Substitutions in a nanobody designed against ClpS

The target was the ATP-dependent Clp protease adapter protein ClpS from Chloroflexota.

Target sequence: MSASDVWHETDTGRETGTDFDEAIEPRVKVFIHNDDVTPYDFVVIILQRFFGLNLLQAEHVTYIAHVSGRAYVTTLPKSEAEKRVGQAHFAAGLEGYPLTFTIEPE

Starting nanobody, numbered sequentially along the chain: DVQLVESGGGVVQPGGSLRLSCVASGYTISDLSMGWYRQAPGKEREKVAHIFISGRTLYADSAKGRFTISRDESKNTVYLQMNSLRPEDTAAYYCRAFNASRAKVYWGQGTLVTVSS

Computed backbone of the complex, before any changes:
Amino acid sequence: MSASDVWHETDTGRETGTDFDEAIEPRVKVFIHNDDVTPYDFVVIILQRFFGLNLLQAEHVTYIAHVSGRAYVTTLPKSEAEKRVGQAHFAAGLEGYPLTFTIEPE
Amino acid sequence: DVQLVESGGGVVQPGGSLRLSCVASGYTISDLSMGWYRQAPGKEREKVAHIFISGRTLYADSAKGRFTISRDESKNTVYLQMNSLRPEDTAAYYCRAFNASRAKVYWGQGTLVTVSS
Repeated sequence: MSASDVWHETDTGRETGTDFDEAIEPRVKVFIHNDDVTPYDFVVIILQRFFGLNLLQAEHVTYIAHVSGRAYVTTLPKSEAEKRVGQAHFAAGLEGYPLTFTIEPE
Repeated sequence: DVQLVESGGGVVQPGGSLRLSCVASGYTISDLSMGWYRQAPGKEREKVAHIFISGRTLYADSAKGRFTISRDESKNTVYLQMNSLRPEDTAAYYCRAFNASRAKVYWGQGTLVTVSS
């Protein structure tokens, strides 16, 4: 049930930010944080769908988050990172999962 | 289209061992991300162990060092070897599979494990 709801909600369209000049926008690091509730396969699909990781990358990030408490996901322009983090938080929230991403300066 | 049937549950004394099996049909397990969950009476279902398509494994803290997840592709089966069982391990154990290409989650019907004190 839960993962199919995420699949129906994900990737309604990749937006290209036209309100900002990406050439001058600061880049930020995105981190994912471990929790005891979110299924591992859900984490993998979120990483692939919203952050463009391939399967092996997503599995690796999931593993590191589990053993270390958090893991680096990717580096993106700030506005793009905020958008994708928001999408990921919304998708997790629909399932009731406490999955959390944070943004840090590069 | 994917069906999962668990077996191997039963009653065992503390310190004992059981091996759970989850036989999949309708799809090849080499293409599925699979795991074991458990639900004790009055509690929420919790993660126990997971095996990724890559073969990498993860374990909940409560299972680490005592339980081993593995798979046998020739039998289309995922196993949970449970050693050093404790009364706290008493629960219904469920197999979960995720088909990434179809974005579909599947659950088995569960197998009951009782660790009698």

Nothing was tested at the bench, and every structure and effect on binding described here was predicted by a model.

Trial 1. Following Ile53→Val/Arg96→Lys/Phe98→Arg, the target was predicted to be bound far more weakly than by the parent sequence, here the starting nanobody. In the parent's CDR3, Arg96 formed a salt bridge with target Asp41 and lay against target Pro39, while Phe98 covered target Asp41 and Ile45. In CDR2, Ile53 touched target Leu55. The variant could not be placed reliably. Lysine kept the charge but lacked arginine's broad hydrogen-bonding head, and a charge at 98 may have suited Ile45 poorly, although the three effects were inseparable.

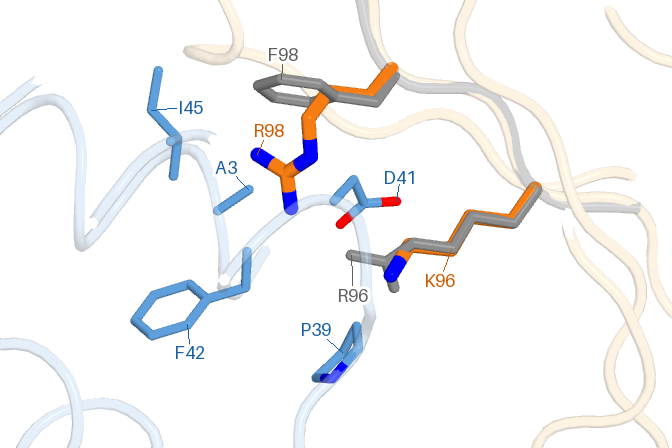
Phe98→Arg and Arg96→Lys laid onto the parent's pose near target Pro39, Asp41 and Ile45, with old side chains gray, new ones orange and target residues blue. Throughout, dashed lines are the polar contacts of just the one model drawn; the text counts only contacts that most of the models share.

Trial 2. The Arg96→Phe/Ala103→Tyr variant was predicted to engage the target much less strongly than the parent sequence did. Again no dependable binding pose emerged. Binder Ala103 had made no stable contact, whereas phenylalanine at 96 removed the charged partner of target Asp41. The missing salt bridge was the simpler explanation, though the added bulk at 103 could have contributed.

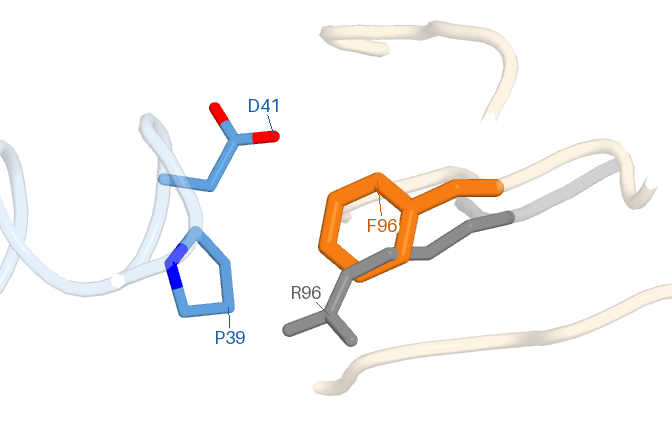
Arg96→Phe beside target Pro39 and Asp41.

Trial 3. Modeling suggested that, upon Ile53→Leu/Phe98→Tyr, the binder roughly retained its affinity. Leu53 still touched target Leu55 and kept the backbone hydrogen bond to target Glu59. Tyr98 covered target Asp41 and Ile45 as phenylalanine had. Both substitutions preserved the character of the side chain, and neither was carried forward.

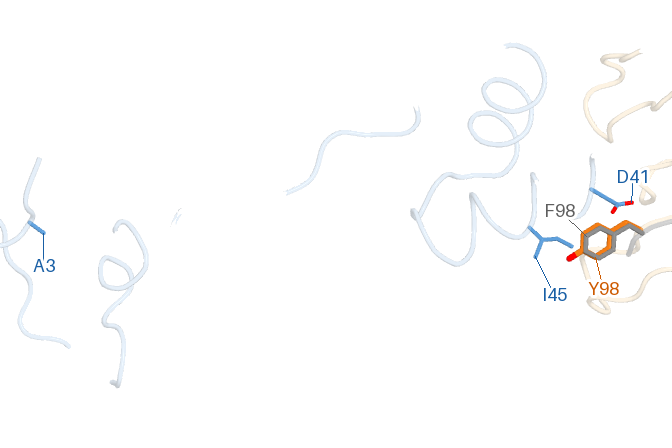
Phe98→Tyr with target Ala3, Asp41 and Ile45.

Trial 4. For the Leu58→Ile/Ser101→Asn variant, the predicted strength of binding grew greatly, and it became the parent sequence. In CDR2, Ile58 rested against the same target rings as leucine had: Tyr40, Tyr63 and His66. Binder position 101, in CDR3, made no lasting contact before or after. The contacts therefore did not explain the gain. Isoleucine branches closer to the backbone and may have fitted these rings better, but its effect was not isolated.

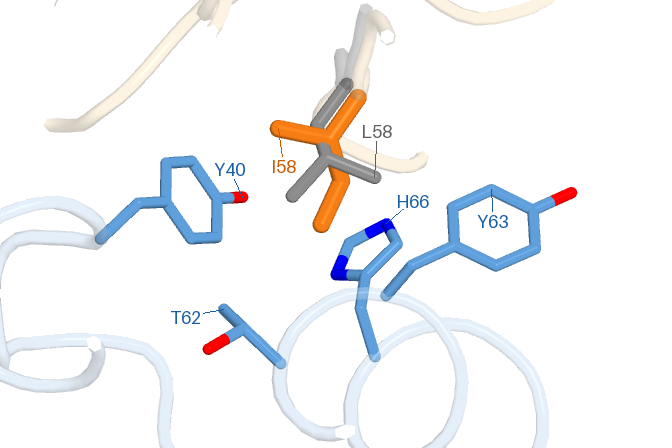
Leu58→Ile among target Tyr40, Thr62, Tyr63 and His66.

Trial 5. With Ile58→Leu/Tyr59→Phe, the computed affinity fell sharply, so the parent sequence stood. Leu58 met the same target rings, and Phe59 kept the hydrogen bond from the binder's backbone to target His66. Since that bond did not involve the tyrosine hydroxyl, suspicion fell on the return to leucine, consistent with trial 4.

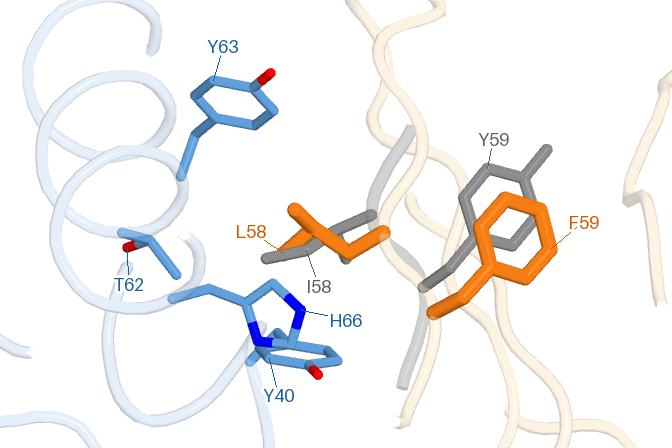
Ile58→Leu and Tyr59→Phe near target Tyr40, Thr62, Tyr63 and His66.

Trial 6. Following Ile53→Leu/Tyr59→His/Ala100→Gly, the target was expected to be bound far less well than by the parent sequence. Binder positions 53 and 59 kept their backbone hydrogen bonds, and Leu53 even restored a contact with target Leu55 that this parent lacked. Gly100 lost only alanine's faint touch on target Ile45. Glycine might have loosened CDR3, but the contacts left so large a drop unexplained.

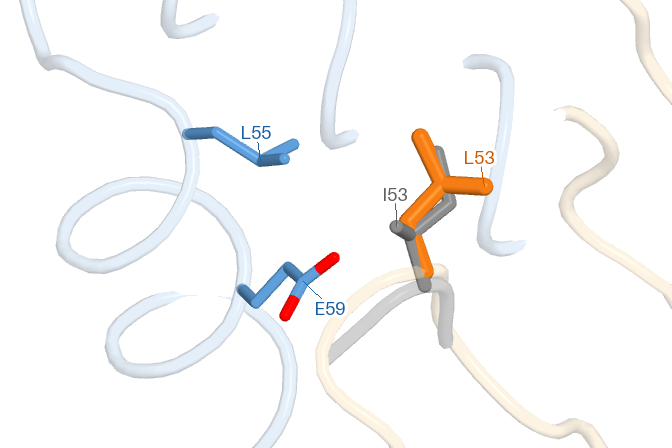
Ile53→Leu beside target Leu55 and Glu59.

Trial 7. The Arg56→Ile/Tyr59→Arg variant was modeled as engaging the target more strongly, and it replaced the parent sequence. In CDR2, Arg56 had hydrogen-bonded to target His60 and leaned on target Tyr63. Ile56 gave up that bond, stayed on Tyr63 and added packing against target Glu59. Binder Arg59 kept the backbone bond to target His66. A compact nonpolar group at 56 plausibly suited this helical surface better than a long, flexible one, though Arg59 may have shared the credit.

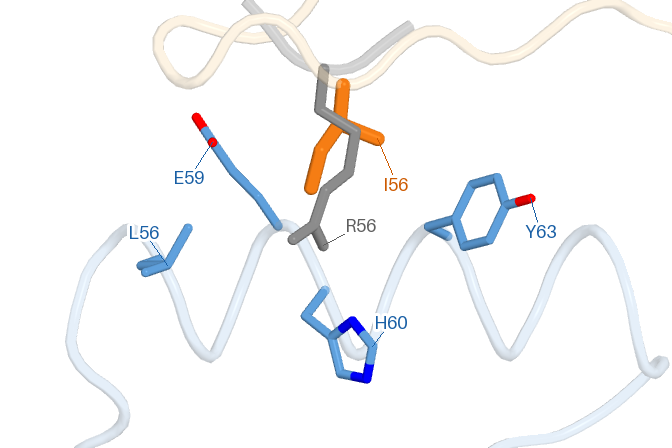
Arg56→Ile with target Leu56, Glu59, His60 and Tyr63.

Trial 8. Modeling suggested that, upon Arg59→Tyr/Phe98→Ala, the binder lost much of its affinity, and both substitutions were discarded. Ala98 no longer reached target Asp41 or Ile45, and Tyr59 lacked the backbone bond to target His66. Tyrosine had made that bond in earlier designs, so removing the ring at 98 may have unsettled the wider interface in this sequence.

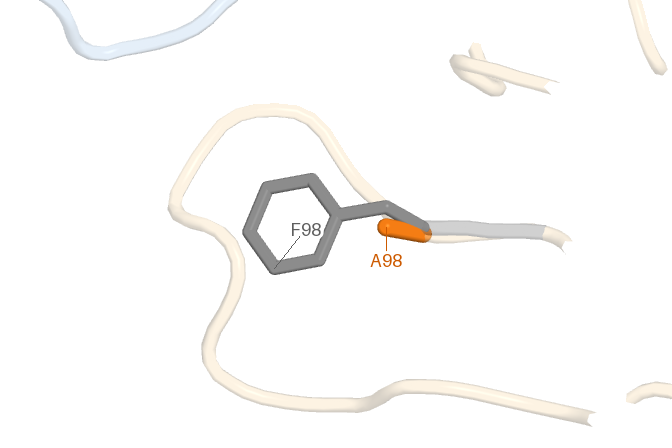
Phe98→Ala, with the old binder laid onto the new pose and no target residue near enough to draw.

Trial 9. For the Phe52→Trp/Arg96→Gly/Phe98→Met variant, predicted binding weakened greatly. In the parent's CDR2, Phe52 had bridged two target helices, touching Tyr40 and Val44 on one and Glu59 and Thr62 on the other. The variant adopted a different pose, with Trp52 against target Asp41, Phe42, Glu95 and Tyr97 and hydrogen-bonded to the last. Binder Gly96 and Met98 made no consistent contact. Enlarging the ring while removing the salt bridge probably disfavored the original pose, and the new contacts did not compensate.

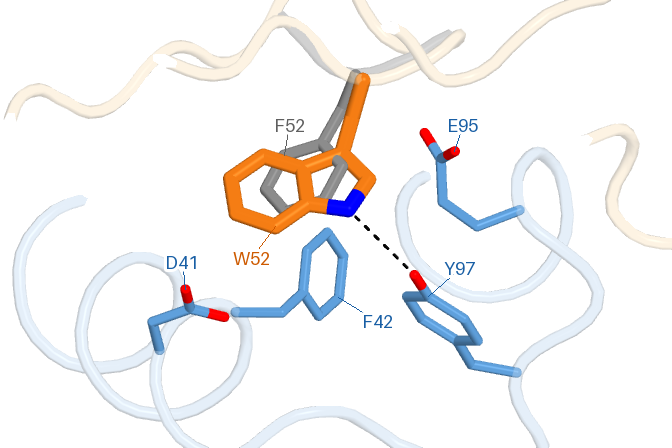
Phe52→Trp, with the old binder laid onto the new pose, near target Asp41, Phe42, Glu95 and Tyr97.

Trial 10. With Thr28→Ser/Arg102→Thr, the predicted affinity stayed about where it was, and the parent sequence was retained. Neither binder position, 28 in CDR1 or 102 in CDR3, held a contact with the target before or after, which fitted the neutral result.

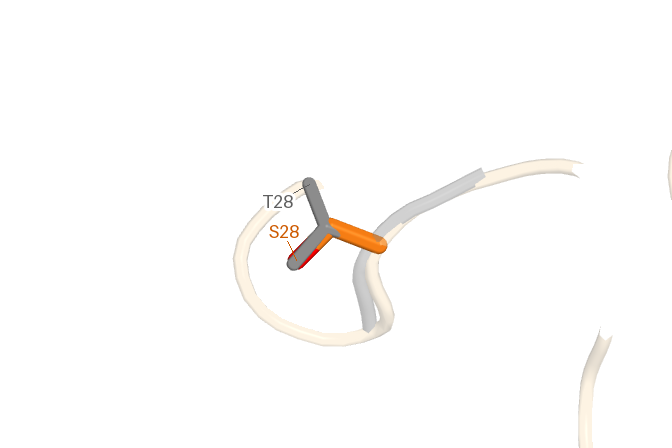
Thr28→Ser, with no target residue close enough to show.

Trial 11. Following Ile56→Arg/Arg96→Met, the target was predicted to be bound far more weakly than by the parent sequence. The variant had no trustworthy pose. It replaced the isoleucine that had lain against target Glu59 and Tyr63, and put an uncharged chain in place of the partner of target Asp41. Because designs with Arg56 had docked before, the loss of Arg96 was the likelier cause.

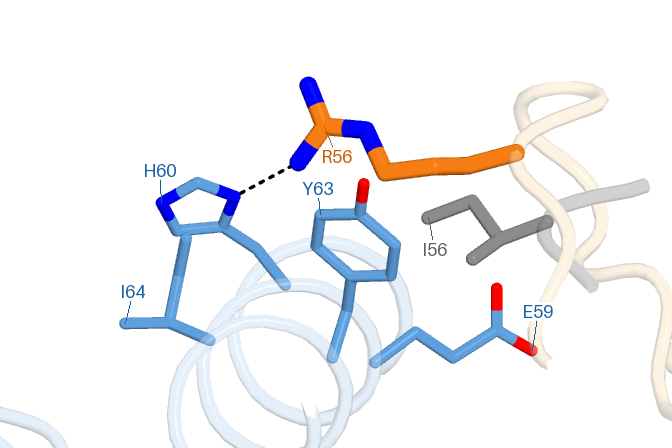
Ile56→Arg near target Glu59, His60, Tyr63 and Ile64.

Trial 12. The Arg59→Tyr/Phe98→Ala/Arg102→Thr variant was predicted to engage the target more strongly, and it became the parent sequence. Tyr59 kept the backbone bond to target His66. Ala98 touched target Asp41 but not Ile45, which was now covered by binder Ala103, and Thr102 grazed target Arg49. Only Arg102→Thr separated this variant from that of trial 8, so it made the difference in this background, despite appearing neutral in trial 10. Removing a positive charge near target Arg49, together with the ring at 98, may have let CDR3 settle closer to the helix.

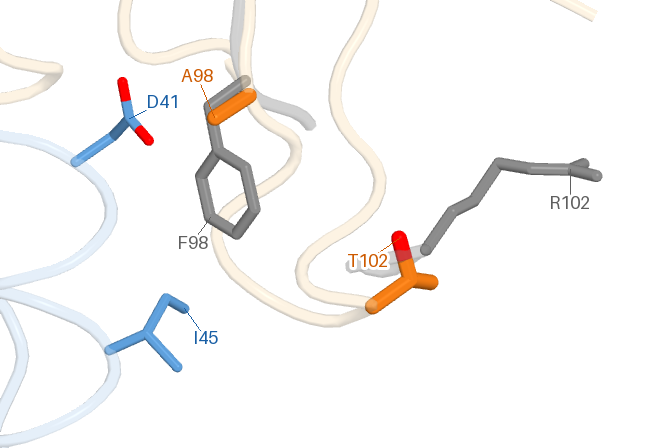
Phe98→Ala and Arg102→Thr with target Asp41 and Ile45.

Trial 13. Modeling suggested that, upon Phe52→Thr/Ile58→His/Arg96→Tyr, the binder lost a great deal of affinity. No credible pose remained. Threonine was probably too small to bridge the helices as Phe52 had, and histidine put a polar ring where Ile58 had nestled among target Tyr40, Thr62, Tyr63 and His66. Tyrosine at 96 could not form the salt bridge to target Asp41. Any of these could have been responsible.

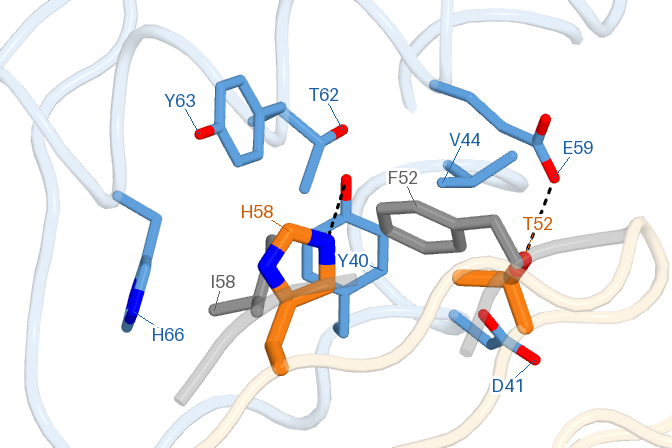
Ile58→His and Phe52→Thr among target Tyr40, Val44, Glu59, Thr62, Tyr63 and His66.

Trial 14. For the Leu32→Arg/Met34→Gln/Phe52→Met variant, the predicted strength of binding largely persisted, and the parent sequence stayed. The two CDR1 positions had no regular contact with the target in either design. Met52 kept target Glu59 and Thr62 but lost Tyr40 and Val44, while binder Ile56 and Ile58 lost their contacts with target Glu59 and Thr62, respectively. A flexible nonpolar chain at 52 thus seemed tolerable here despite the thinner packing.

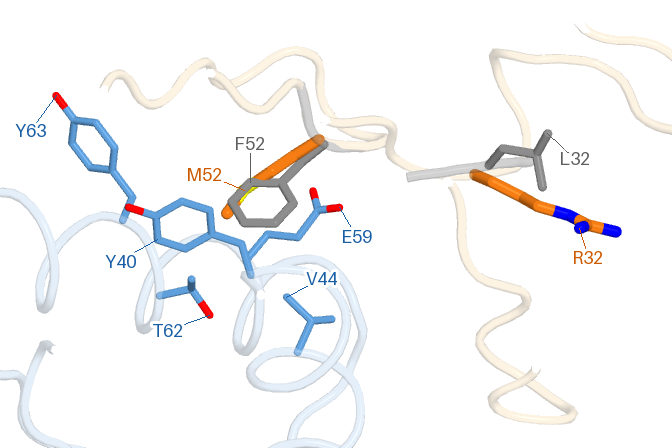
Phe52→Met and Leu32→Arg, shown with target Tyr40, Val44, Glu59, Thr62 and Tyr63.

Trial 15. With Arg96→Asn/Val105→Asn, the modeled affinity fell steeply. Short, neutral Asn96 only brushed target Pro39 and Asp41. In CDR3, Asn105 exchanged valine's marginal contact with target Asp41 for packing on target Pro39 and Phe42. Elsewhere, the binder's framework Lys47 lost target Val37, and its Ile56 and Ile58 lost target Glu59 and Thr62. These scattered losses suggested that the salt bridge had helped to seat the whole binder.

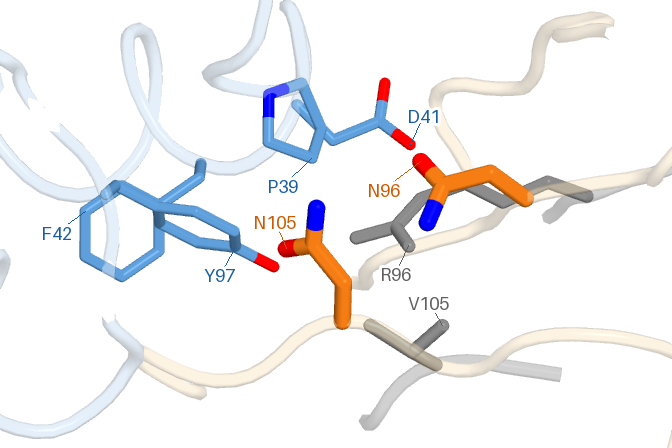
Arg96→Asn and Val105→Asn near target Pro39, Asp41, Phe42 and Tyr97.

Trial 16. Following Thr57→Val/Tyr59→Phe, the target was expected to be bound about as well as by the parent sequence, which was kept. In CDR2, Val57 skimmed target Tyr63 just as the similarly shaped threonine had, and Phe59 preserved the backbone bond to target His66. Neither hydroxyl appeared necessary, which strengthened the inference that Ile58→Leu had caused the loss in trial 5.

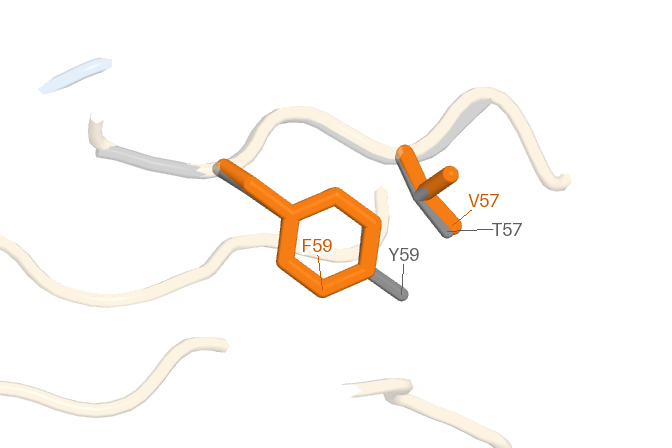
Tyr59→Phe and Thr57→Val, with no target residue within drawing range.

Trial 17. The Phe52→Leu/Arg96→His variant was predicted to engage the target less strongly than the parent sequence did. Leu52 retained only target Glu59, and His96 made just a glancing contact with target Asp41, without a salt bridge. Binder Lys47 also lost its packing on target Val37 and Thr38, and binder Ile58 lost target Thr62. Both new side chains probably fell short of their predecessors' partners, and neither was kept.

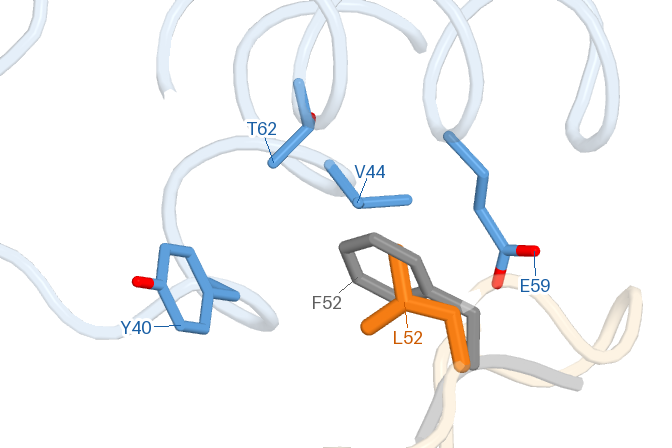
Phe52→Leu with target Tyr40, Val44, Glu59 and Thr62.

The best design overall came from trial 12. It differed from the start by Arg56→Ile/Leu58→Ile/Phe98→Ala/Ser101→Asn/Arg102→Thr, had a confidently modeled interface, and was predicted to bind far more strongly.

Final sequence: DVQLVESGGGVVQPGGSLRLSCVASGYTISDLSMGWYRQAPGKEREKVAHIFISGITIYADSAKGRFTISRDESKNTVYLQMNSLRPEDTAAYYCRAANANTAKVYWGQGTLVTVSS

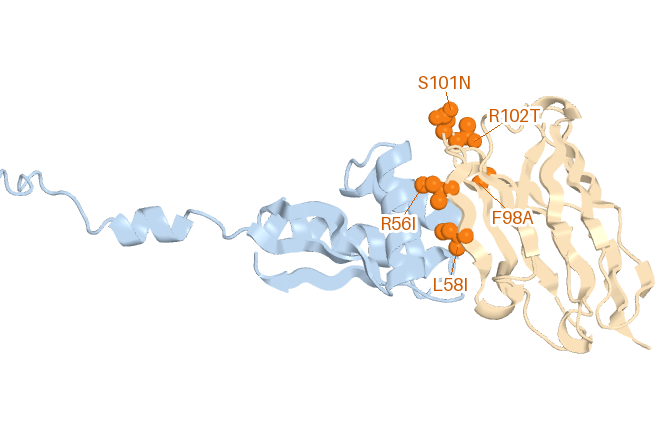
The whole final complex, with the target pale blue, the binder pale orange and side chains that differ from the start as orange spheres.

The predictions favored a binder that laid nonpolar CDR2 side chains across the target's two helices. They preferred isoleucine to leucine at 58, against target Tyr40, Thr62, Tyr63 and His66, and isoleucine at 56, against target Glu59 and Tyr63, although each arrived with a second substitution. At 52, phenylalanine bridged the helices and methionine was tolerated, while variants with tryptophan, threonine or leucine fared worse, always with Arg96 also replaced.

Polar contacts surrounded this patch. Binder Arg96 paired with target Asp41, and every variant lacking it was predicted to bind more weakly, even with lysine, though it was never changed alone. The backbone of binder Ile53 and both backbone and side chain of Ser54 bonded to target Glu59, and the backbone at 59 bonded to target His66 with several different side chains. Binder Lys47 bonded to the target's loop backbone at Asp35 and Thr38, and binder His50 lay on target Tyr40 and Asp41; these two and Ser54 were never varied.

Near target Asp41 and Ile45, the predictions accepted an aromatic ring at binder position 98, but favored the small Ala98 combined with Thr102, which left Ala103 to cover Ile45. They argued against pairing Ala98 with Arg102, returning to leucine at 58 and, most consistently, giving up the arginine at 96.